Substitutions in a nanobody against a YlbF family regulator

The target is a YlbF family regulator, or possibly one domain of it: MNTVVKLDKQIIMHKMQELCSLLLQDEGYKEMRDMIDQFAADEQATTQYEKFMEKHQALEEKERQNIELLASEIQVYEEEERALYDHPLIRRFIYAQREFSQLHQQISHYFTKSVELNRLPESNELGKKACGCGGSCSGSH

The starting nanobody, numbered sequentially and not by an antibody scheme: QLQLVESGGGLVQAGGSMRLSCAASRNVEWYSVGWHRQAPGKQRELVAKILIIGASYADSVKGRFTISRDNTKNTVYLQMNSLKVEDTAVYYCAAGLSKSGPSYWGQGTQVTVSS

Structure prediction before any mutation:
């Protein structure tokens, strides 16, 4: 019987720990974590964001079902979306959330491309193709 | 609307272990997600919650229970070790963006610890 070949994950996971340590020490990261904490501590801000997300999900469901949206529904949605960005705590939360999601996507994409190519990708090989991820590509400013 | 579905409850002997799961209908990475429990005739109490930053536990479960999150599965777990008869309760999953309280609740799962 042949022995099962296994990946030696120990070295790879050690390097991942080093990467995460660099992230946790980054001053920009610390500021963005604080933005999230301040948002979570504010009842009015979290309620406003949660209600908007419920409306967003409802409209997404209509689109999935090929139900046309009323002009009034679109207008209310756009007004409420603008109101989120007028709110300082919500705006900062959305920014921080977007930045963390983008970093995670970039790291994940780099890993995926390295395996697909069977070599490290060059910087021009990492662009743009990740937009097949559903709604997240359009979400943030 | 965010939906939460608990599983993993049942009957266990004192000193045993059990893991509860809470499956969310969408991504809850940025939510505070927690477990509450209600024994017959008692008020519902917070057991554990996982926050955007860190986790917290009721004093009665510290060192025995561990909450964890797997965002790739939209699932939060409660690992319960060294179970006691007084841990017998219905366990509810709850989630929200506010630190002051959850906005969404599951239907609950029964945990019964026998001596």
């Amino acid at each position: 019987m042949n022995t099962v070949v296994k990946l030696d994950k120990q070295i790879i996971m050690h390097k991942m720990q080093e990467l995460c340590s660099l992230l946790l020490q980054d001053e920009g990261y610390k500021e963005m974590r604080d933005m999230i904490d301040q948002f979570a501590a504010d009842e009015q801000a979290t309620t406003q964001y949660e209600k908007f997300m419920e409306k967003h999900q409802a409209l997404e469901e209509k689109e999935r079902q090929n139900i046309e949206l009323l002009a009034s529904e679109i207008q209310v949605y756009e007004e409420e979306e603008r109101a989120l960005y007028d709110h300082p705590l919500i705006r900062r939360f959305i920014y921080a959330q977007r930045e963390f999601s983008q970093l995670h996507q970039q790291i994940s994409h780099y890993f995926t491309k390295s395996v697909e190519l069977n070599r490290l990708p060059e910087s021009n090989e990492l662009g743009k193709k990740a937009c097949g991820c559903g709604g997240s590509c359009s979400g943030s400013h | 609307q965010l939906q939460l579905v608990e599983s993993g409850g049942g009957l266990v002997q004192a000193g045993g272990s059990m893991r509860l799961s809470c499956a969310a209908s969408r991504n809850v990475e940025w939510y505070s997600v927690g477990w509450h429990r209600q024994a017959p005739g008692k008020q519902r109490e917070l057991v554990a919650k996982i926050l955007i930053i860190g986790a917290s536990y009721a004093d009665s479960v510290k060192g025995r229970f561990t909450i964890s999150r797997d965002n790739t599965k939209n699932t939060v777990y409660l690992q319960m070790n060294s179970l006691k008869v007084e841990d017998t309760a219905v366990y509810y999953c709850a989630a929200g963006l506010s630190k002051s309280g959850p906005s969404y609740w599951g239907q609950g799962t029964q945990v019964t610890v026998s001596s």

The site is helical. In the binder's CDR1, W30 rests on target I36, F93, Q97 and F100. CDR2 meets target R33 and I36, and CDR3 runs along a stretch bearing target E43, E50 and E54. All structures and binding outcomes here are computed predictions, not measurements. Each round modifies the best design so far, called the parent, and is compared with it.

Binder L97, in CDR3, lies against target F39, T46, Y49 and E50, and its backbone hydrogen-bonds to E50. Is L97Y likely to be harmful to binding? Yes, likely harmful. The variant cannot be placed reliably on the target, perhaps because the tyrosine ring is too bulky for the space leucine fills. The starting design remains the parent.

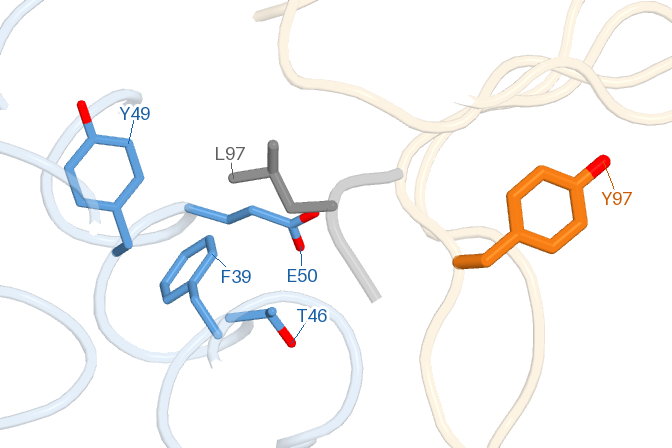
L97Y overlaid on the parent's pose by target F39, T46, Y49 and E50, with the old side chain gray, the new one orange and target residues blue. The close-ups each come from a single predicted structure, whose polar contacts are dashed; the text follows the consensus of the predictions, so the two can differ.

Binder G96, also in CDR3, only grazes target E50. Will the target be bound less tightly after G96K? Yes, less tightly, by prediction. No dependable binding arrangement emerges. The loop may need glycine's small size or backbone freedom, and glycine stays.

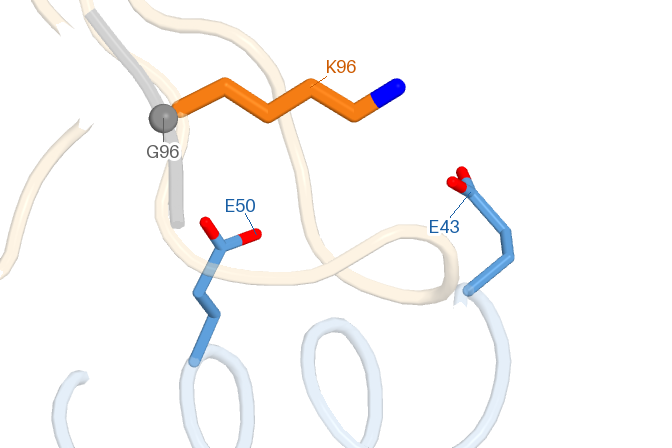
G96K overlaid on the parent's pose, with target E43 and E50.

Binder I52 in CDR2 touches target I36, and binder S100 in CDR3 hydrogen-bonds to target E43. Would I52W+S100N hurt how this binder sticks to the target? No, it is predicted to help. W52 keeps target I36 and also reaches target F100, while N100 preserves the hydrogen bond. The larger ring plausibly buries more hydrophobic surface, though neither substitution is tested alone. Both enter the parent.

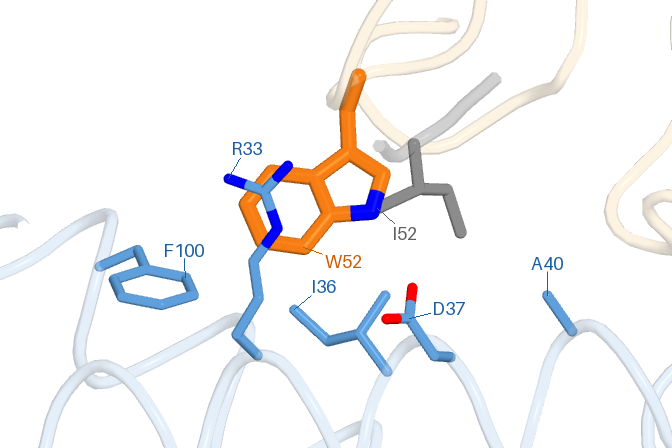
I52W with target R33, I36, D37, A40 and F100.

L97S puts a small polar side chain where leucine meets target F39, T46, Y49 and E50. Does this variant weaken or strengthen the association? It weakens it greatly in the prediction. Its placement is uncertain, but serine would probably leave the target's aromatic rings poorly covered. Leucine is retained.

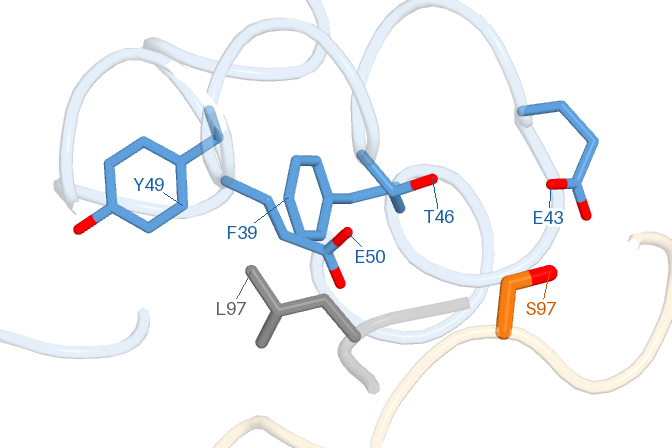
L97S overlaid on the parent's pose, with target F39, E43, T46, Y49 and E50.

L97A trims the same leucine to a methyl group. Should we expect it to leave binding intact, or change it? Expect a change for the worse. Again no reliable complex is modelled. Nonpolar character seems insufficient without the reach to fill the space, and the parent stands.

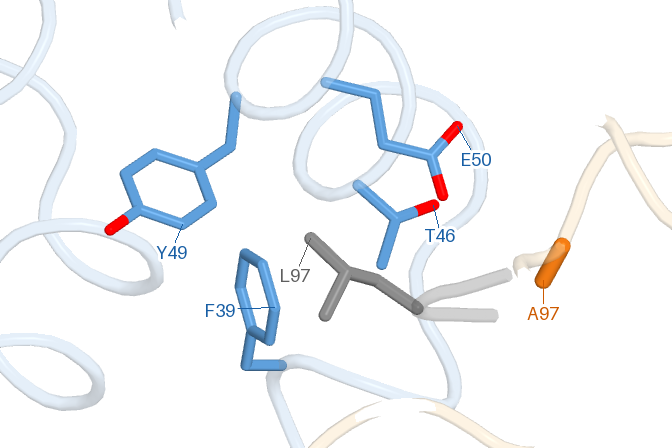
L97A overlaid on the parent's pose, with target F39, T46, Y49 and E50.

Binder I53 in CDR2 leans on target R33, and binder S103 in CDR3 hydrogen-bonds to target E50. Is I53Y+S103R likely to be harmful to binding? Yes, likely harmful. There is no trustworthy geometry to inspect. Arginine may be too long to reproduce serine's bond, but either substitution could be responsible, and neither is kept.

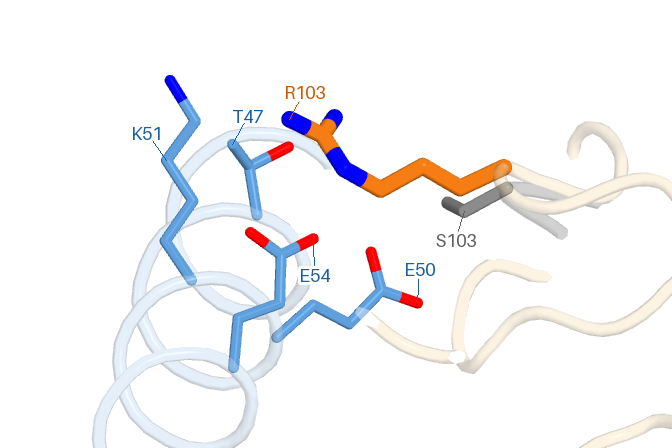
S103R with target T47, E50, K51 and E54.

I53F changes only the isoleucine that lies against target R33. Will the target be bound less tightly afterward? No, it is predicted to be bound more tightly. F53 still contacts R33, and binder K99 gains a salt bridge to target D37. A flat ring can lie favorably along arginine, which may explain the gain together with the new bridge. F53 joins the parent.

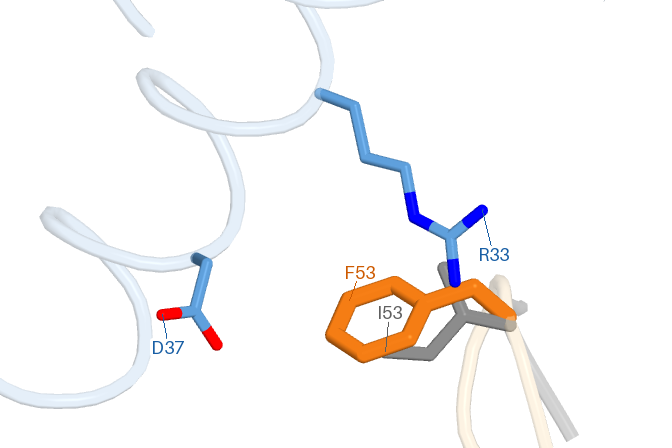
I53F with target R33 and D37.

S103D replaces the serine that hydrogen-bonds to target E50 with an acid. Would it hurt how this binder sticks to the target? Yes, it is predicted to hurt badly. The model settles on no convincing complex. Charged aspartate cannot donate serine's hydrogen bond and probably repels the glutamate as well. Serine stays.

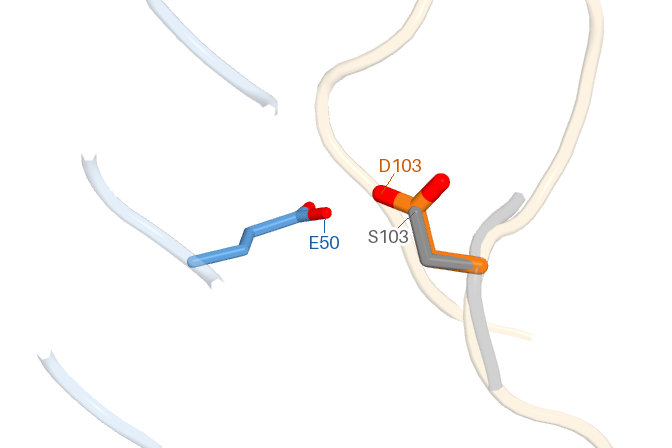
S103D overlaid on the parent's pose, with target E50.

L97M offers a longer, unbranched side chain to leucine's partners, target F39, T46, Y49 and E50. Does it weaken or strengthen the association? It weakens the predicted association. Methionine keeps those partners and the backbone hydrogen bond, so the contacts do not explain the loss. Its flexible chain may cost more to hold still. The parent keeps leucine.

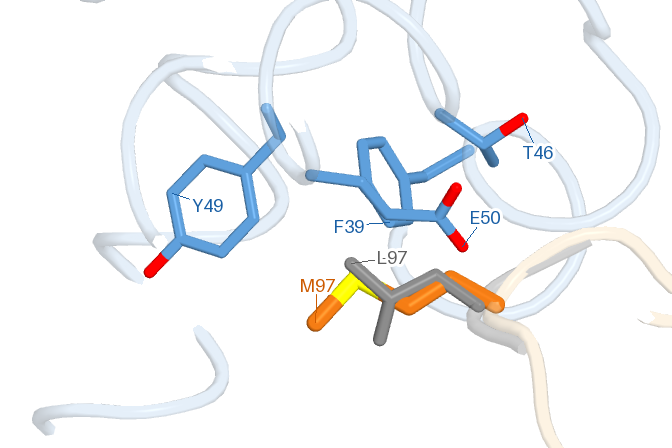
L97M with target F39, T46, Y49 and E50.

Binder Y31, in CDR1, makes only glancing contact with target E50. Should we expect Y31N to leave binding intact, or change it? Expect a large change for the worse. The variant has no well-defined placement, and so slight a contact hardly accounts for that. The ring may instead support the binder's own loops. Y31 is retained.

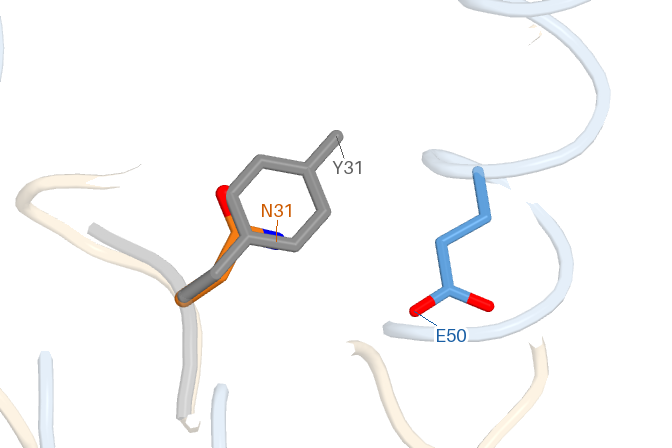
Y31N overlaid on the parent's pose, with target E50.

F53R exchanges the ring resting on target R33 for a positive side chain. Is it likely to be harmful to binding? Yes, likely very harmful. No bound arrangement is modelled with confidence. Losing the ring and setting one arginine beside another could both contribute, and F53 stays.

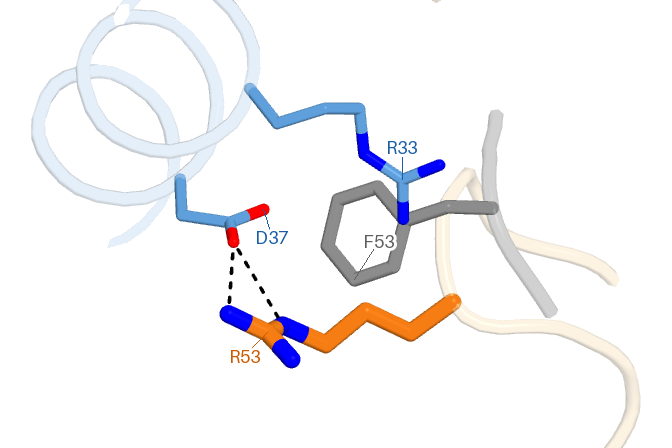
F53R with target R33 and D37.

S103N swaps the hydroxyl bonded to target E50 for a neutral amide. Will the target be bound less tightly afterward? Yes, far less tightly, by prediction. N103 makes no persistent contact with the target. Since a neutral replacement also fares badly, serine's short reach and bonding geometry seem to matter apart from charge. The parent is unchanged.

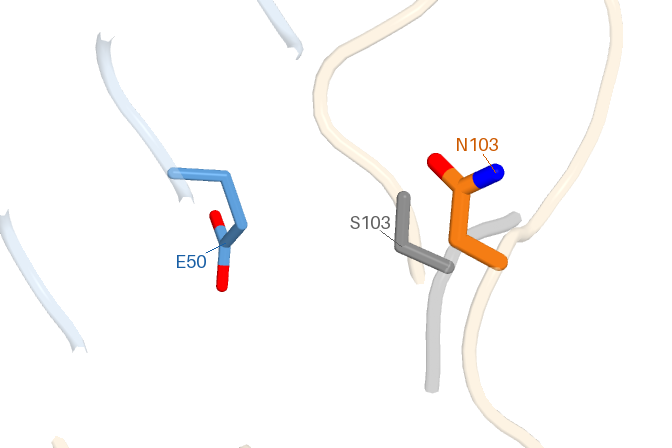
S103N with target E50.

F53D presents an acid to target R33 in place of the ring. Would it hurt how this binder sticks to the target? Yes, it is predicted to hurt severely. D53 touches R33 and forms a salt bridge with it, but also sits near the like charge of target D37. Binder K99 loses its bridge to D37 and binder Y104 its packing against target E50, while binder N100 gains packing against target E43. Repulsion and the missing ring probably outweigh the new bridge, so the substitution is dropped.

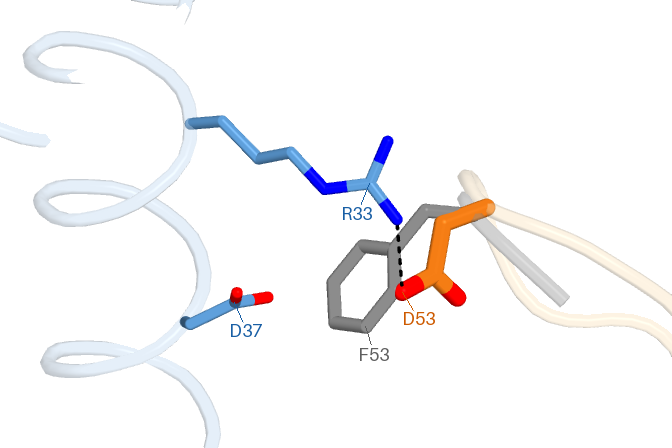
F53D with target R33 and D37.

Binder G101, in CDR3, has no lasting contact with the target. Does G101R weaken or strengthen the association? It strengthens it in the prediction. R101 forms a salt bridge with target E43 and a hydrogen bond with target T47. Binder N100 gives up its bond to E43, and binder Y104 its packing against target E50 and E54. A long positive side chain reaching this acidic surface apparently repays those losses. R101 is carried forward.

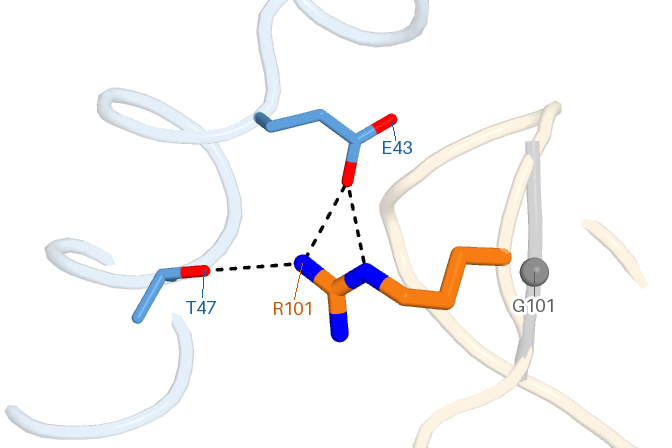
G101R with target E43 and T47.

L97V+S103K alters both the leucine against target F39, T46, Y49 and E50 and the serine bonded to E50. Should we expect it to leave binding intact, or change it? Expect it to be much worse. V97 keeps leucine's partners, while K103 lies against E50 and forms a salt bridge with target E54. The bridge may be poor compensation for serine's hydrogen bond, though this round cannot separate the substitutions. Neither is adopted.

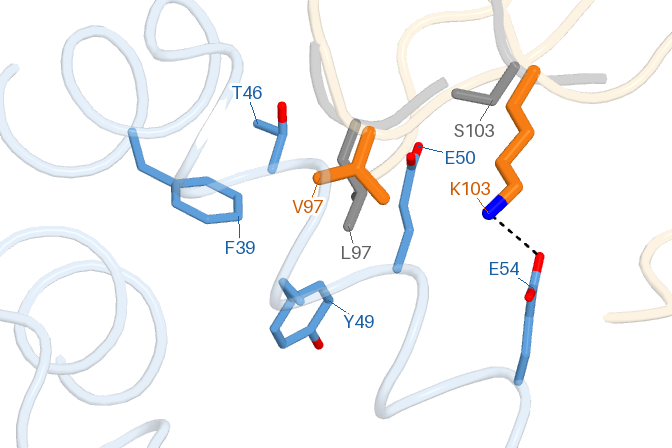
L97V+S103K with target F39, T46, Y49, E50 and E54.

Binder S98, in CDR3, hydrogen-bonds to target E43 and touches target T46. Is S98R likely to be harmful to binding? Yes, likely very harmful. R98 touches both residues and trades the hydrogen bond for a salt bridge, so the contacts offer no clear cause. Arginine may crowd the loop or compete with binder R101 for E43. S98 stays.

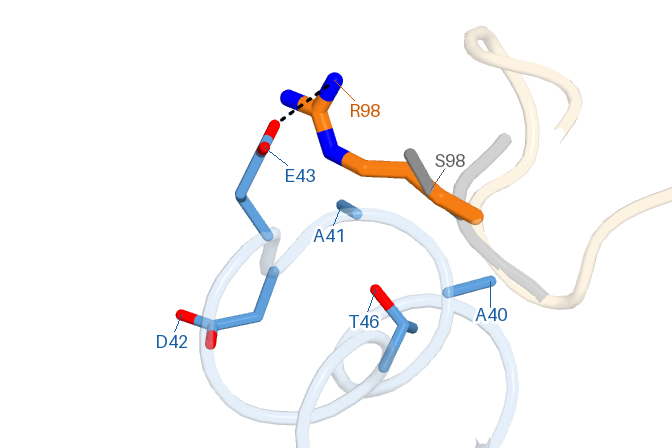
S98R with target A40, A41, D42, E43 and T46.

Binder Y104, in CDR3, hydrogen-bonds to target E54, while binder L97 still sits against target F39, T46, Y49 and E50. Will the target be bound less tightly after L97H+Y104R? Yes, less tightly, as computed. H97 keeps leucine's contacts and adds a hydrogen bond to E50, and R104 forms a salt bridge with E54. Binder R101 also gains a hydrogen bond to target T46 and a bridge to target E50. Burying polar histidine or losing the tyrosine ring could cost more than these bonds return. The parent stands.

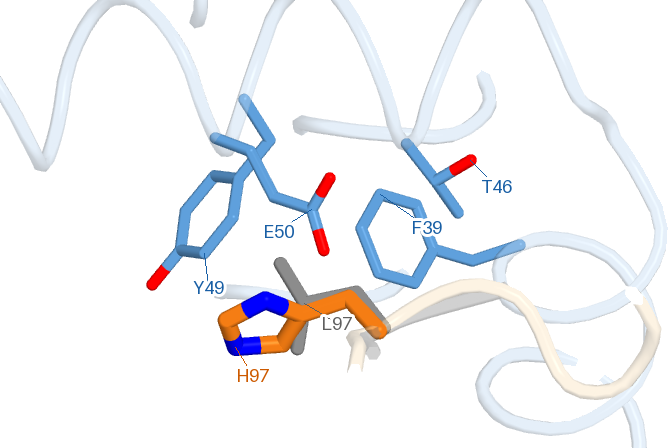
L97H with target F39, T46, Y49 and E50.

L97V alone shortens the side chain facing target F39, T46, Y49 and E50. Would it hurt how this binder sticks to the target? Yes, it is predicted to hurt. The same partners and backbone bond remain, so a looser fit is only an inference. The loss is milder than with L97V+S103K on the same parent, suggesting that S103K does harm of its own. Leucine stays.

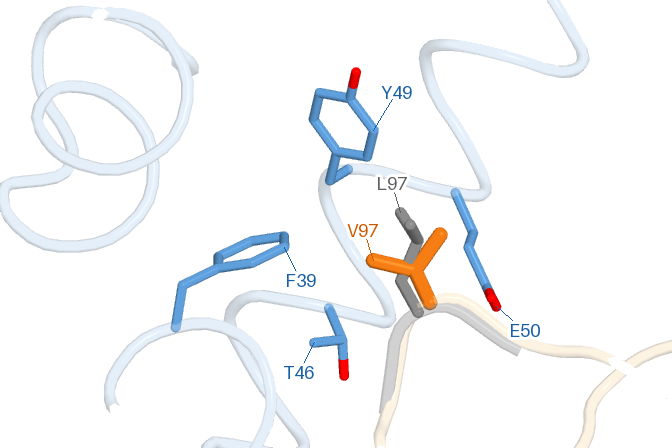
L97V with target F39, T46, Y49 and E50.

The best design carries I52W+I53F+S100N+G101R, has a confidently modelled interface and is predicted to bind far better than the start: QLQLVESGGGLVQAGGSMRLSCAASRNVEWYSVGWHRQAPGKQRELVAKILWFGASYADSVKGRFTISRDNTKNTVYLQMNSLKVEDTAVYYCAAGLSKNRPSYWGQGTQVTVSS

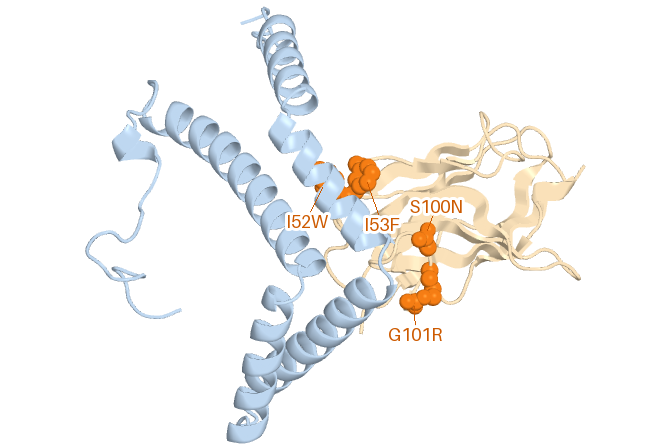
The whole final complex, with the target pale blue, the binder pale orange and the side chains that differ from the start as orange spheres.

The predictions favor aromatic side chains over the target's hydrophobic patch and its rim. Binder W30 covers target I36, F93, Q97 and F100. Binder W52, introduced together with N100, meets target Y29, R33, I36 and F100, and binder F53 lies on target R33, I36 and D37. Either charge at binder position 53 is disfavored, plausibly because the target holds both charges close by.

In CDR3, the predictions favor leucine at 97 against target F39, T46, Y49 and E50 over every replacement tried. Along the acidic stretch they favor small serine donors at binder positions 98 and 103, bonded to target E43 and E50, and an arginine at 101 reaching target E43 and T47. Binder K99 bridges to target D37, and binder Y104 bonds to target E54. The predictions argue against trading a close-fitting residue for a salt bridge, and against assuming that binder G96 and Y31 are free to change because they touch the target so little.